User: The target is a PqqD family peptide modification chaperone from Clostridiaceae.

Target sequence: MIKDTQYILNPDYELRRLQNQLVLTEKNSANTNSELILLNSTGELIIENLLSKKNFKELLTIVSKAFNIQSDLILDDMNSFINNLLSKNIIIKIEK

Starting nanobody, numbered sequentially: QVQLVESGGGLVQAGDSLRLSCAASGRISSDDAMGWFRQALGKEREFVAVIRWNGSFTYYTDSVKGRFTISRDNAKNTVYLQMNSLKPEDTAVYYCARWVPDPFSISVSPSTVDYWGQGTQVTVSS

Here is the predicted structure of the unmutated complex.
Amino acid sequence: MIKDTQYILNPDYELRRLQNQLVLTEKNSANTNSELILLNSTGELIIENLLSKKNFKELLTIVSKAFNIQSDLILDDMNSFINNLLSKNIIIKIEK
Amino acid sequence: QVQLVESGGGLVQAGDSLRLSCAASGRISSDDAMGWFRQALGKEREFVAVIRWNGSFTYYTDSVKGRFTISRDNAKNTVYLQMNSLKPEDTAVYYCARWVPDPFSISVSPSTVDYWGQGTQVTVSS
Repeated sequence: MIKDTQYILNPDYELRRLQNQLVLTEKNSANTNSELILLNSTGELIIENLLSKKNFKELLTIVSKAFNIQSDLILDDMNSFINNLLSKNIIIKIEK
Repeated sequence: QVQLVESGGGLVQAGDSLRLSCAASGRISSDDAMGWFRQALGKEREFVAVIRWNGSFTYYTDSVKGRFTISRDNAKNTVYLQMNSLKPEDTAVYYCARWVPDPFSISVSPSTVDYWGQGTQVTVSS
């Protein structure tokens, strides 16, 4: 885990509300095979906070406080989520 | 090993209803999702509907919204697709799908499905 690395939502993606569900979609309308990503309430909170740069510790604290859950209980799930988003280029690293 | 068994397909007339069932083997986690895709002859498999097992959300492709309802029965490990006001355009093989996704999101595409059923044919005549 790299504590100082900051992340931000890739500007090629946008949040849209479809059927009362917050959804991540790629902005490029010419791409007919854009992946549609459905977020639950925790995923929503994380992505909304990545509209500006955040490091992993900040995200973990935000989620822990919002849902009144001990950070160590969600650590692995949050690492997995962030890494999955990075691998799909949905969020990007901001280098120092 | 997860197995998914669909049933309830058949030949019906436009305007009729059908209810598809998909029974899953093994325990289903609250974070899992189940759903339906369909594939018409000569076309790619397309998303129809998804439900998260804990009931936290459902989502439908636009062409079926308002006509189809996805639901689940925890006791029977079964997901259902209630299909009302059927149209000839709904003719397809319907596939049950199961995701074991990360707990915060589901990517709804055929490439993200972890387990598929064998499919059940639905044919809607005019």

Expert: Nothing here is measured: the structures and all effects on binding are model predictions.

User: Sort the variant with binder mutations F57L and S105I: stronger binder, weaker binder, or no change?

Expert: Weaker, by prediction. In CDR2, Leu57 keeps the phenylalanine's contacts with target Gln21 and Leu38. In CDR3, Ile105 settles against target Ile37 and Phe81, which serine only grazed, but neighbouring binder residues lose packing on target Glu35, Asp77 and Met78. The branched side chain may displace the loop. The starting design remains the incumbent.

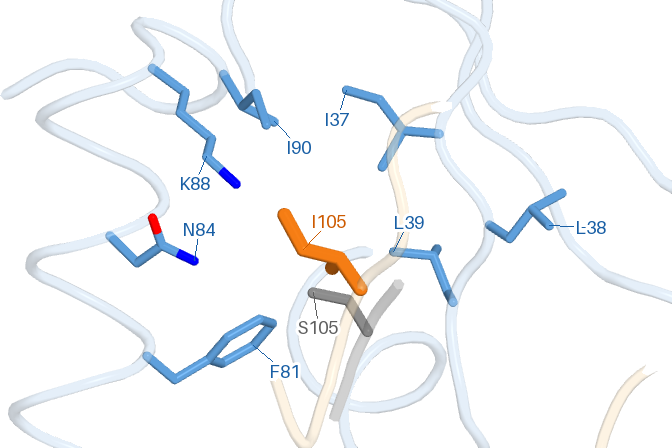
S105I near target Ile37, Leu39 and Phe81, with the old side chain gray, the new one orange and target residues blue. Each close-up shows one of several predicted models, with close polar atoms joined by dashes; the text goes by what most predictions agree on, which may be fewer bonds.

User: Would F104Y with I106T hurt the binder's grip?

Expert: No, it is predicted to improve it, and both mutations carry forward. Like phenylalanine, Tyr104 lies against the target's helical residues Thr42, Ile46, Asp77, Met78 and Phe81, with a backbone hydrogen bond to Asn40. Thr106 keeps the backbone bond to target Leu38 and now packs against it too. Both add a hydroxyl while largely preserving shape, and either could be responsible.

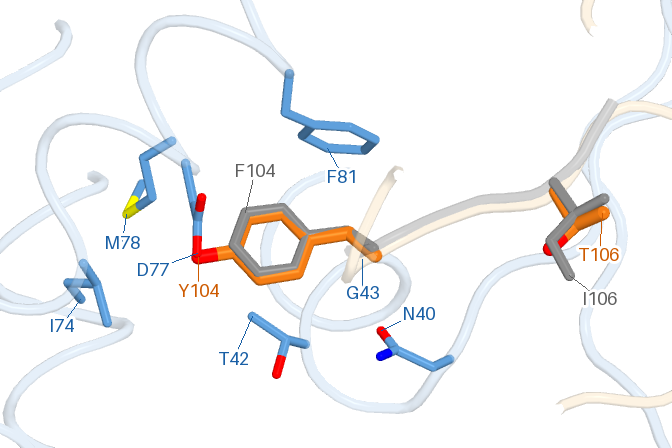
F104Y and I106T with target Asn40, Thr42, Asp77, Met78 and Phe81.

User: With N54S and Y104F, does it still hold on as well?

Expert: No, it is expected to hold less well. Binder position 54 has no steady contact either way, and Phe104 keeps all of tyrosine's partners while adding target Gly43. The contacts don't explain the loss. Together with the previous variant, it suggests that the tyrosine hydroxyl helps, though neither isolates it.

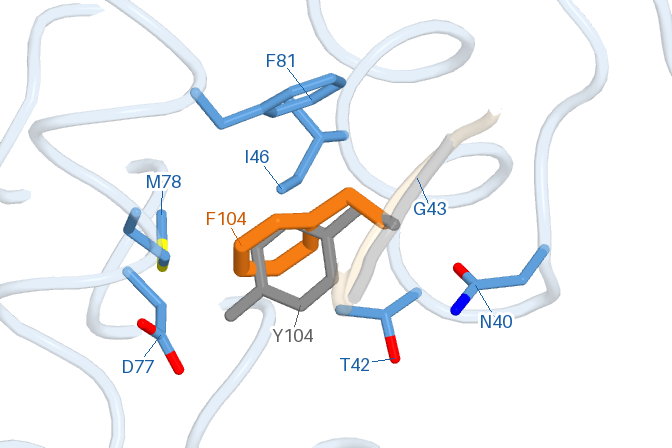
Y104F among target Thr42, Gly43, Ile46, Asp77 and Phe81.

User: What's the likely effect of Y59F and S109V?

Expert: Likely no real change, so the incumbent stays. In CDR2, Phe59 still covers target Leu18, Gln19 and Leu38, trading Leu36 for Gln21 and Val23. The hydroxyl seems dispensable on this largely hydrophobic patch. Val109 rests against target Glu35, which serine hardly reached.

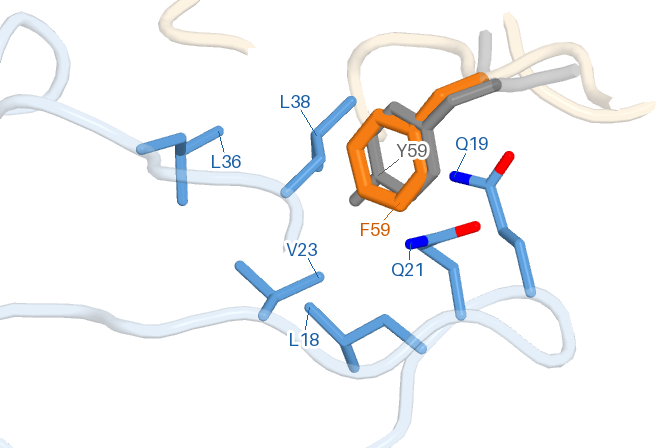
Y59F beside target Leu18, Gln19, Val23, Leu36 and Leu38.

User: If V108F and S109Y go in, what happens to binding?

Expert: Predicted binding decreases sharply. Phe108 keeps valine's backbone bond and packing with target Leu36 and adds Leu38, while Tyr109 reaches target Ser34 and Glu35. The added contacts don't account for a loss, but two adjacent rings may be too bulky for this stretch of CDR3.

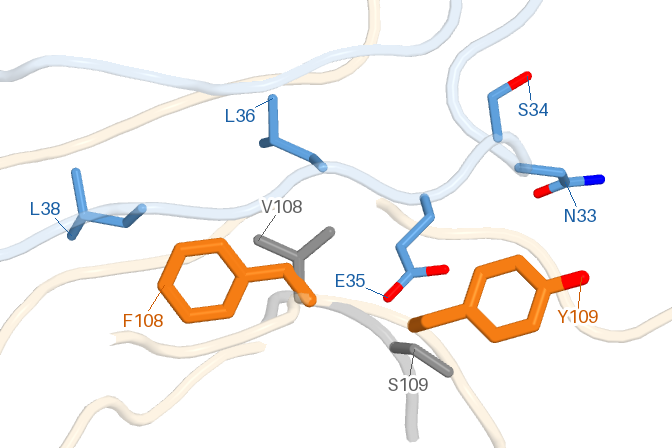
V108F and S109Y along target Ser34, Glu35, Leu36 and Leu38.

User: Where do R52K and P103A fall: stronger, weaker, or unchanged?

Expert: Stronger, in the model, making this the incumbent. In CDR2, Arg52 had no steady partner, whereas Lys52 hydrogen-bonds to target Gln21 and touches Leu38. Ala103 retains proline's backbone bond to target Asn40 and its packing on Asp77. Binder Arg45 also gains a backbone hydrogen bond to target Asn33, and Ser105 meets Leu39. Lysine's fit or a more flexible CDR3 could explain the gain.

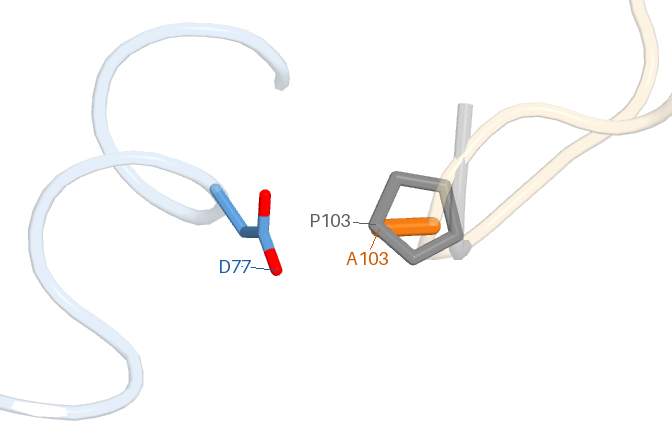
P103A next to target Asp77.

User: Would S105A with S109R weaken the grip?

Expert: Yes, the predicted loss is large. Ala105 gives up serine's packing on target Leu39. Arg109 forms a salt bridge with target Glu35, yet binder Arg45 and Lys52 lose contacts with target Asn33 and Leu38, respectively. Pairing opposite charges evidently doesn't guarantee a better interface.

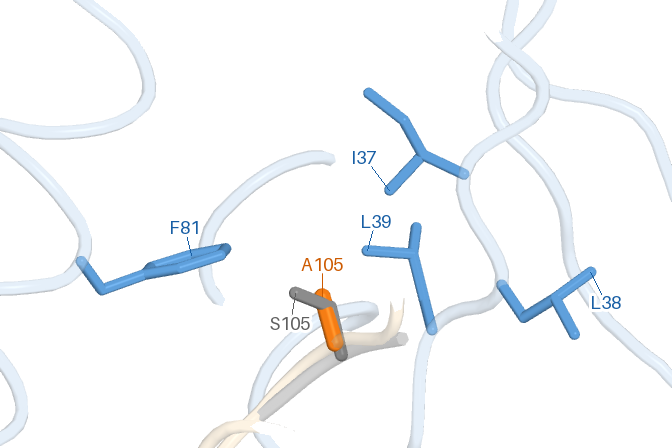
S105A near target Ile37, Leu38, Leu39 and Phe81.

User: Does a variant with Y104L and V108L hold on as well as the incumbent?

Expert: No, far less well, by prediction. Leu104 keeps the backbone bond and picks up target Gly43 and Leu85, but loses Ile46, Asp77 and Met78. Leu108 has the same partners as valine. That points to position 104, where a broad ring probably spans the helices better than leucine can.

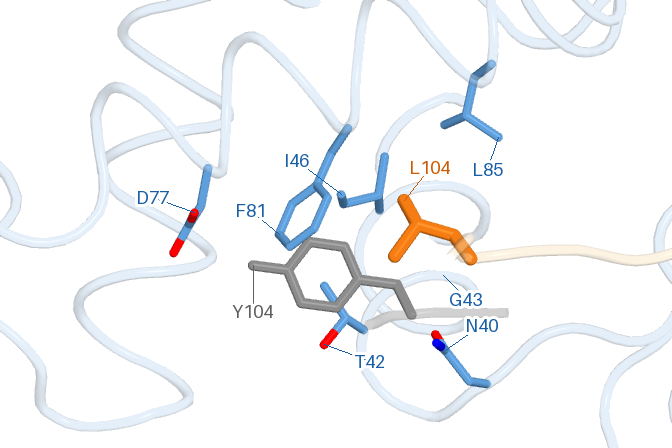
Y104L among target Thr42, Ile46, Asp77, Phe81 and Leu85.

User: What is likely from A103P and S107A?

Expert: Likely a loss in binding. The restored proline makes the same contacts as alanine, but Ala107 cannot form serine's hydrogen bonds to target Glu35 and Lys88. Losing a hydroxyl between those charges is a plausible cause, although proline's rigidity may contribute.

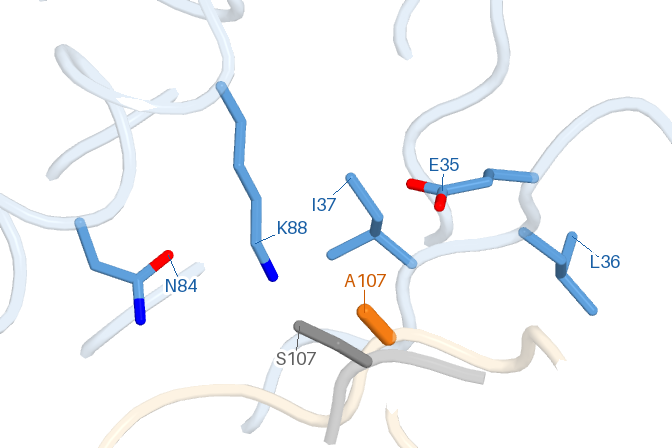
S107A near target Glu35, Ile37 and Lys88.

User: What happens to binding with S107V and S109D?

Expert: It is predicted to decrease. Val107 replaces serine's hydrogen bonds with packing on target Ile37 and Lys88. Asp109 gains a salt bridge to that lysine but sits close to the target's negative Glu35. Repulsion and the missing hydroxyl may both cost something.

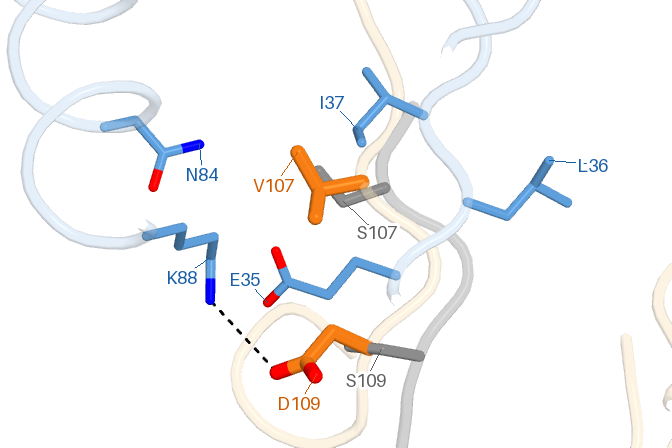
S107V and S109D with target Glu35, Ile37 and Lys88.

User: How would you sort K52R with S109Y: stronger, weaker, or the same?

Expert: Much weaker, as computed. Arg52 loses lysine's contacts with target Gln21 and Leu38. Tyr109 hydrogen-bonds to target Asn33 and leans on Glu35, without rescuing the variant. Both variants carrying Tyr109 fare badly, which casts suspicion on a ring there.

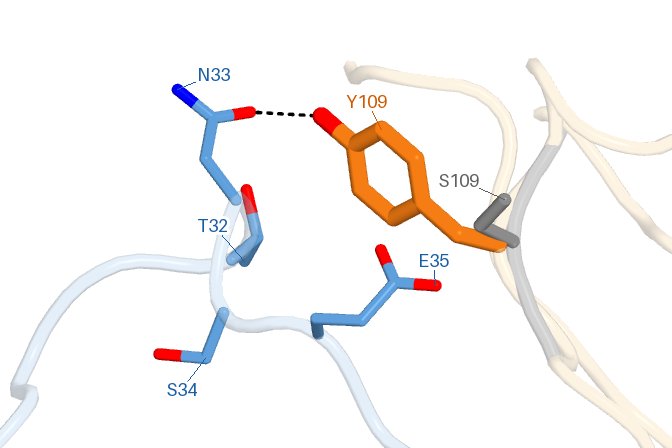
S109Y beside target Asn33, Ser34 and Glu35.

User: Would A33V and F57W hurt binding?

Expert: No, they are expected to improve it, and this becomes the incumbent. Binder position 33, in CDR1, has no steady target contact before or after. Trp57 touches only target Gln21 and Leu38, while binder Tyr59 takes over Gln19 and Val23 from the old phenylalanine and also reaches Gln21. Binder Lys52 and Arg45 lose their contacts. The larger ring may reseat CDR2 favorably, but an indirect effect of Val33 is possible.

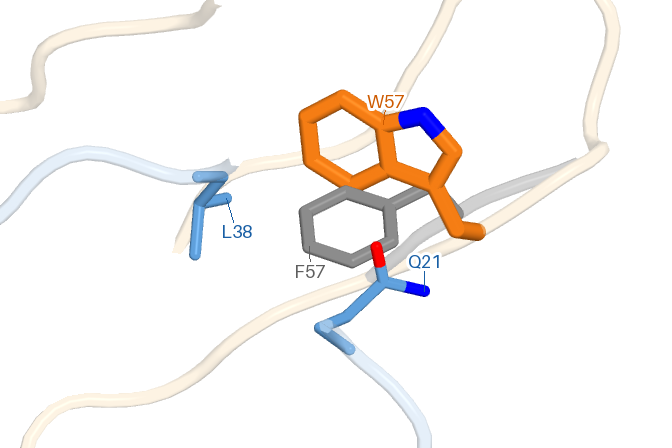
F57W with target Gln21 and Leu38, the old binder laid onto the new pose.

User: With Y59W and S109D, does it hold on as well as before?

Expert: No, the modelled hold is far weaker. Of tyrosine's partners, Trp59 keeps only target Leu18 and Leu36, and the binder's framework residues Tyr60 and Lys65 let go of target Gln19. Binder Lys52 and Trp57 gain hydrogen bonds, while Asp109 again puts negative charge beside target Glu35. Repulsion, a poorly fitting indole, or both may be at work.

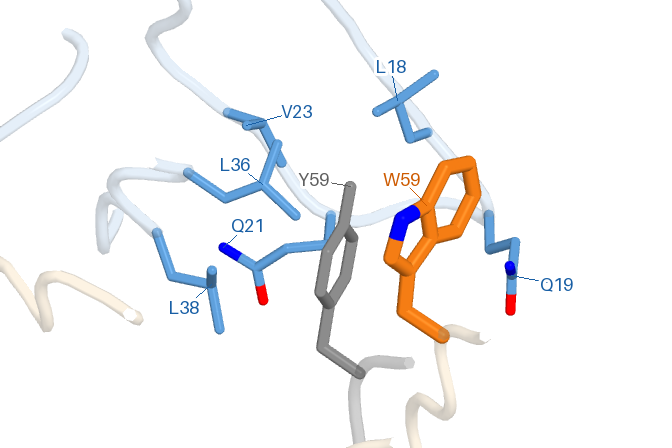
Y59W near target Leu18, Gln19, Val23, Leu36 and Leu38.

User: What's the likely effect of A103Y and Y104N?

Expert: Likely a large loss. The model cannot place this binder reliably, so its new contacts are unknown. The mutations put bulk where alanine meets target Asp77 and replace the ring lying across the helices with a small polar group, plausibly undoing the main anchor.

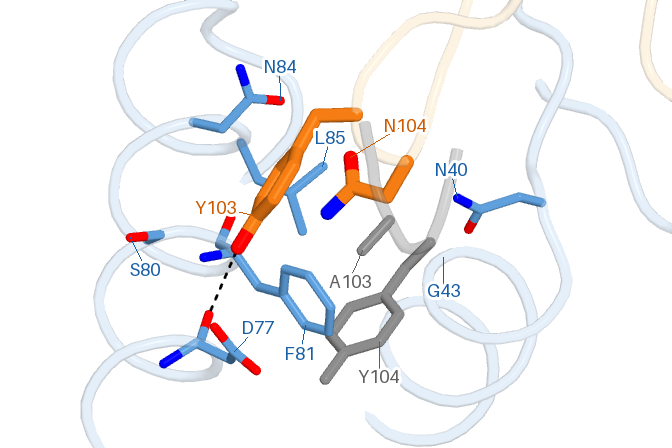
A103Y and Y104N near target Asn40, Asp77 and Phe81.

User: Suppose V50Y and Y59L go in. What does binding do?

Expert: Predicted binding stays put, and so does the incumbent. Leu59 loses nearly all of tyrosine's packing, but Tyr50, in CDR2, reaches target Leu36, where valine only brushed Leu38. The framework releases target Gln19, while binder Arg45 and Phe47 gain backbone hydrogen bonds to target Asn33. A shifted pose seems to compensate.

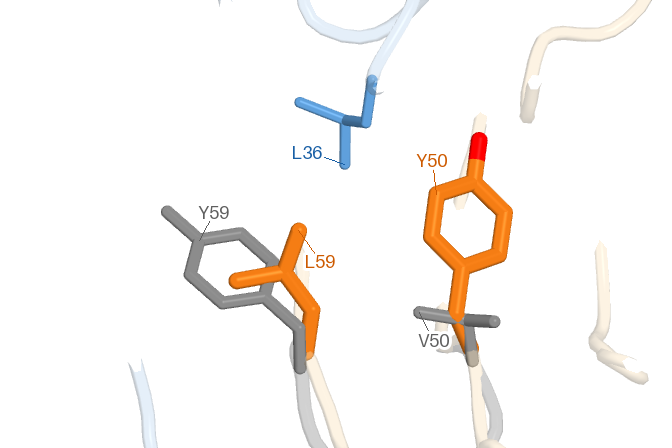
Y59L and V50Y beside target Leu36, the old binder laid onto the new pose.

User: Are A103K and T106K stronger, weaker, or no change?

Expert: Far weaker, by prediction, with no trustworthy pose to inspect. Ala103 and Thr106 make backbone bonds to target Asn40 and Leu38. Long, charged side chains may disrupt that close approach, even with the target's acidic Asp77 nearby.

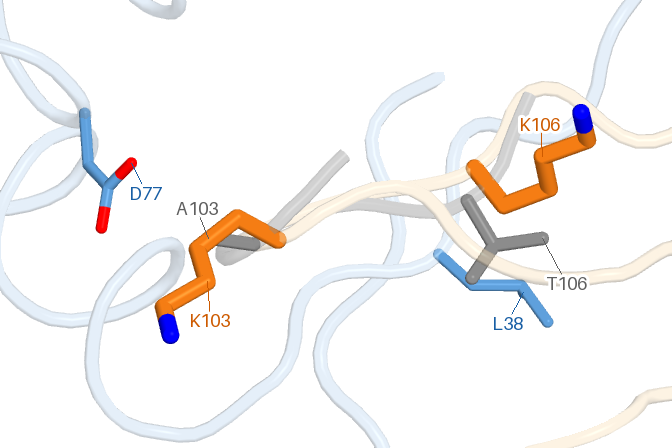
A103K and T106K with target Leu38 and Asp77.

User: Which design is best overall?

Expert: The one carrying A33V, R52K, F57W, P103A, F104Y and I106T. It is predicted to bind far better than the start, with a confidently modelled interface.

Its sequence: QVQLVESGGGLVQAGDSLRLSCAASGRISSDDVMGWFRQALGKEREFVAVIKWNGSWTYYTDSVKGRFTISRDNAKNTVYLQMNSLKPEDTAVYYCARWVPDAYSTSVSPSTVDYWGQGTQVTVSS

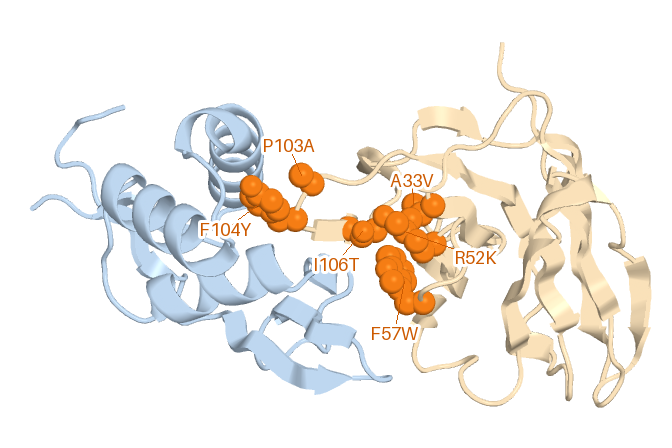
The final complex, with the target pale blue, the binder pale orange and side chains that differ from the start as orange spheres.

User: What does this target want from a binder?

Expert: The predictions favor a CDR3 whose backbone hydrogen-bonds to target Leu38 and Asn40, with an aromatic ring at 104, preferably tyrosine, against Thr42, Ile46, Asp77, Met78 and Phe81. Around it they favor compact binder residues: Ala103, Ser105, Thr106, Ser107 to hydrogen-bond with target Lys88, and Val108 against target Leu36.

In CDR2, they favor aromatic cover for the target patch around Leu18, Gln21, Val23 and Leu38, from Trp57 and a tyrosine or phenylalanine at 59. Leucine at 59 is tolerated alongside Tyr50.

Variants with bulk at 103 or 108, lysine at 106, tryptophan at 59, no ring at 104, no hydroxyl at 107, or a charged or aromatic residue at 109 all fare worse in the model. Because the mutations come in pairs, each individual preference remains an inference.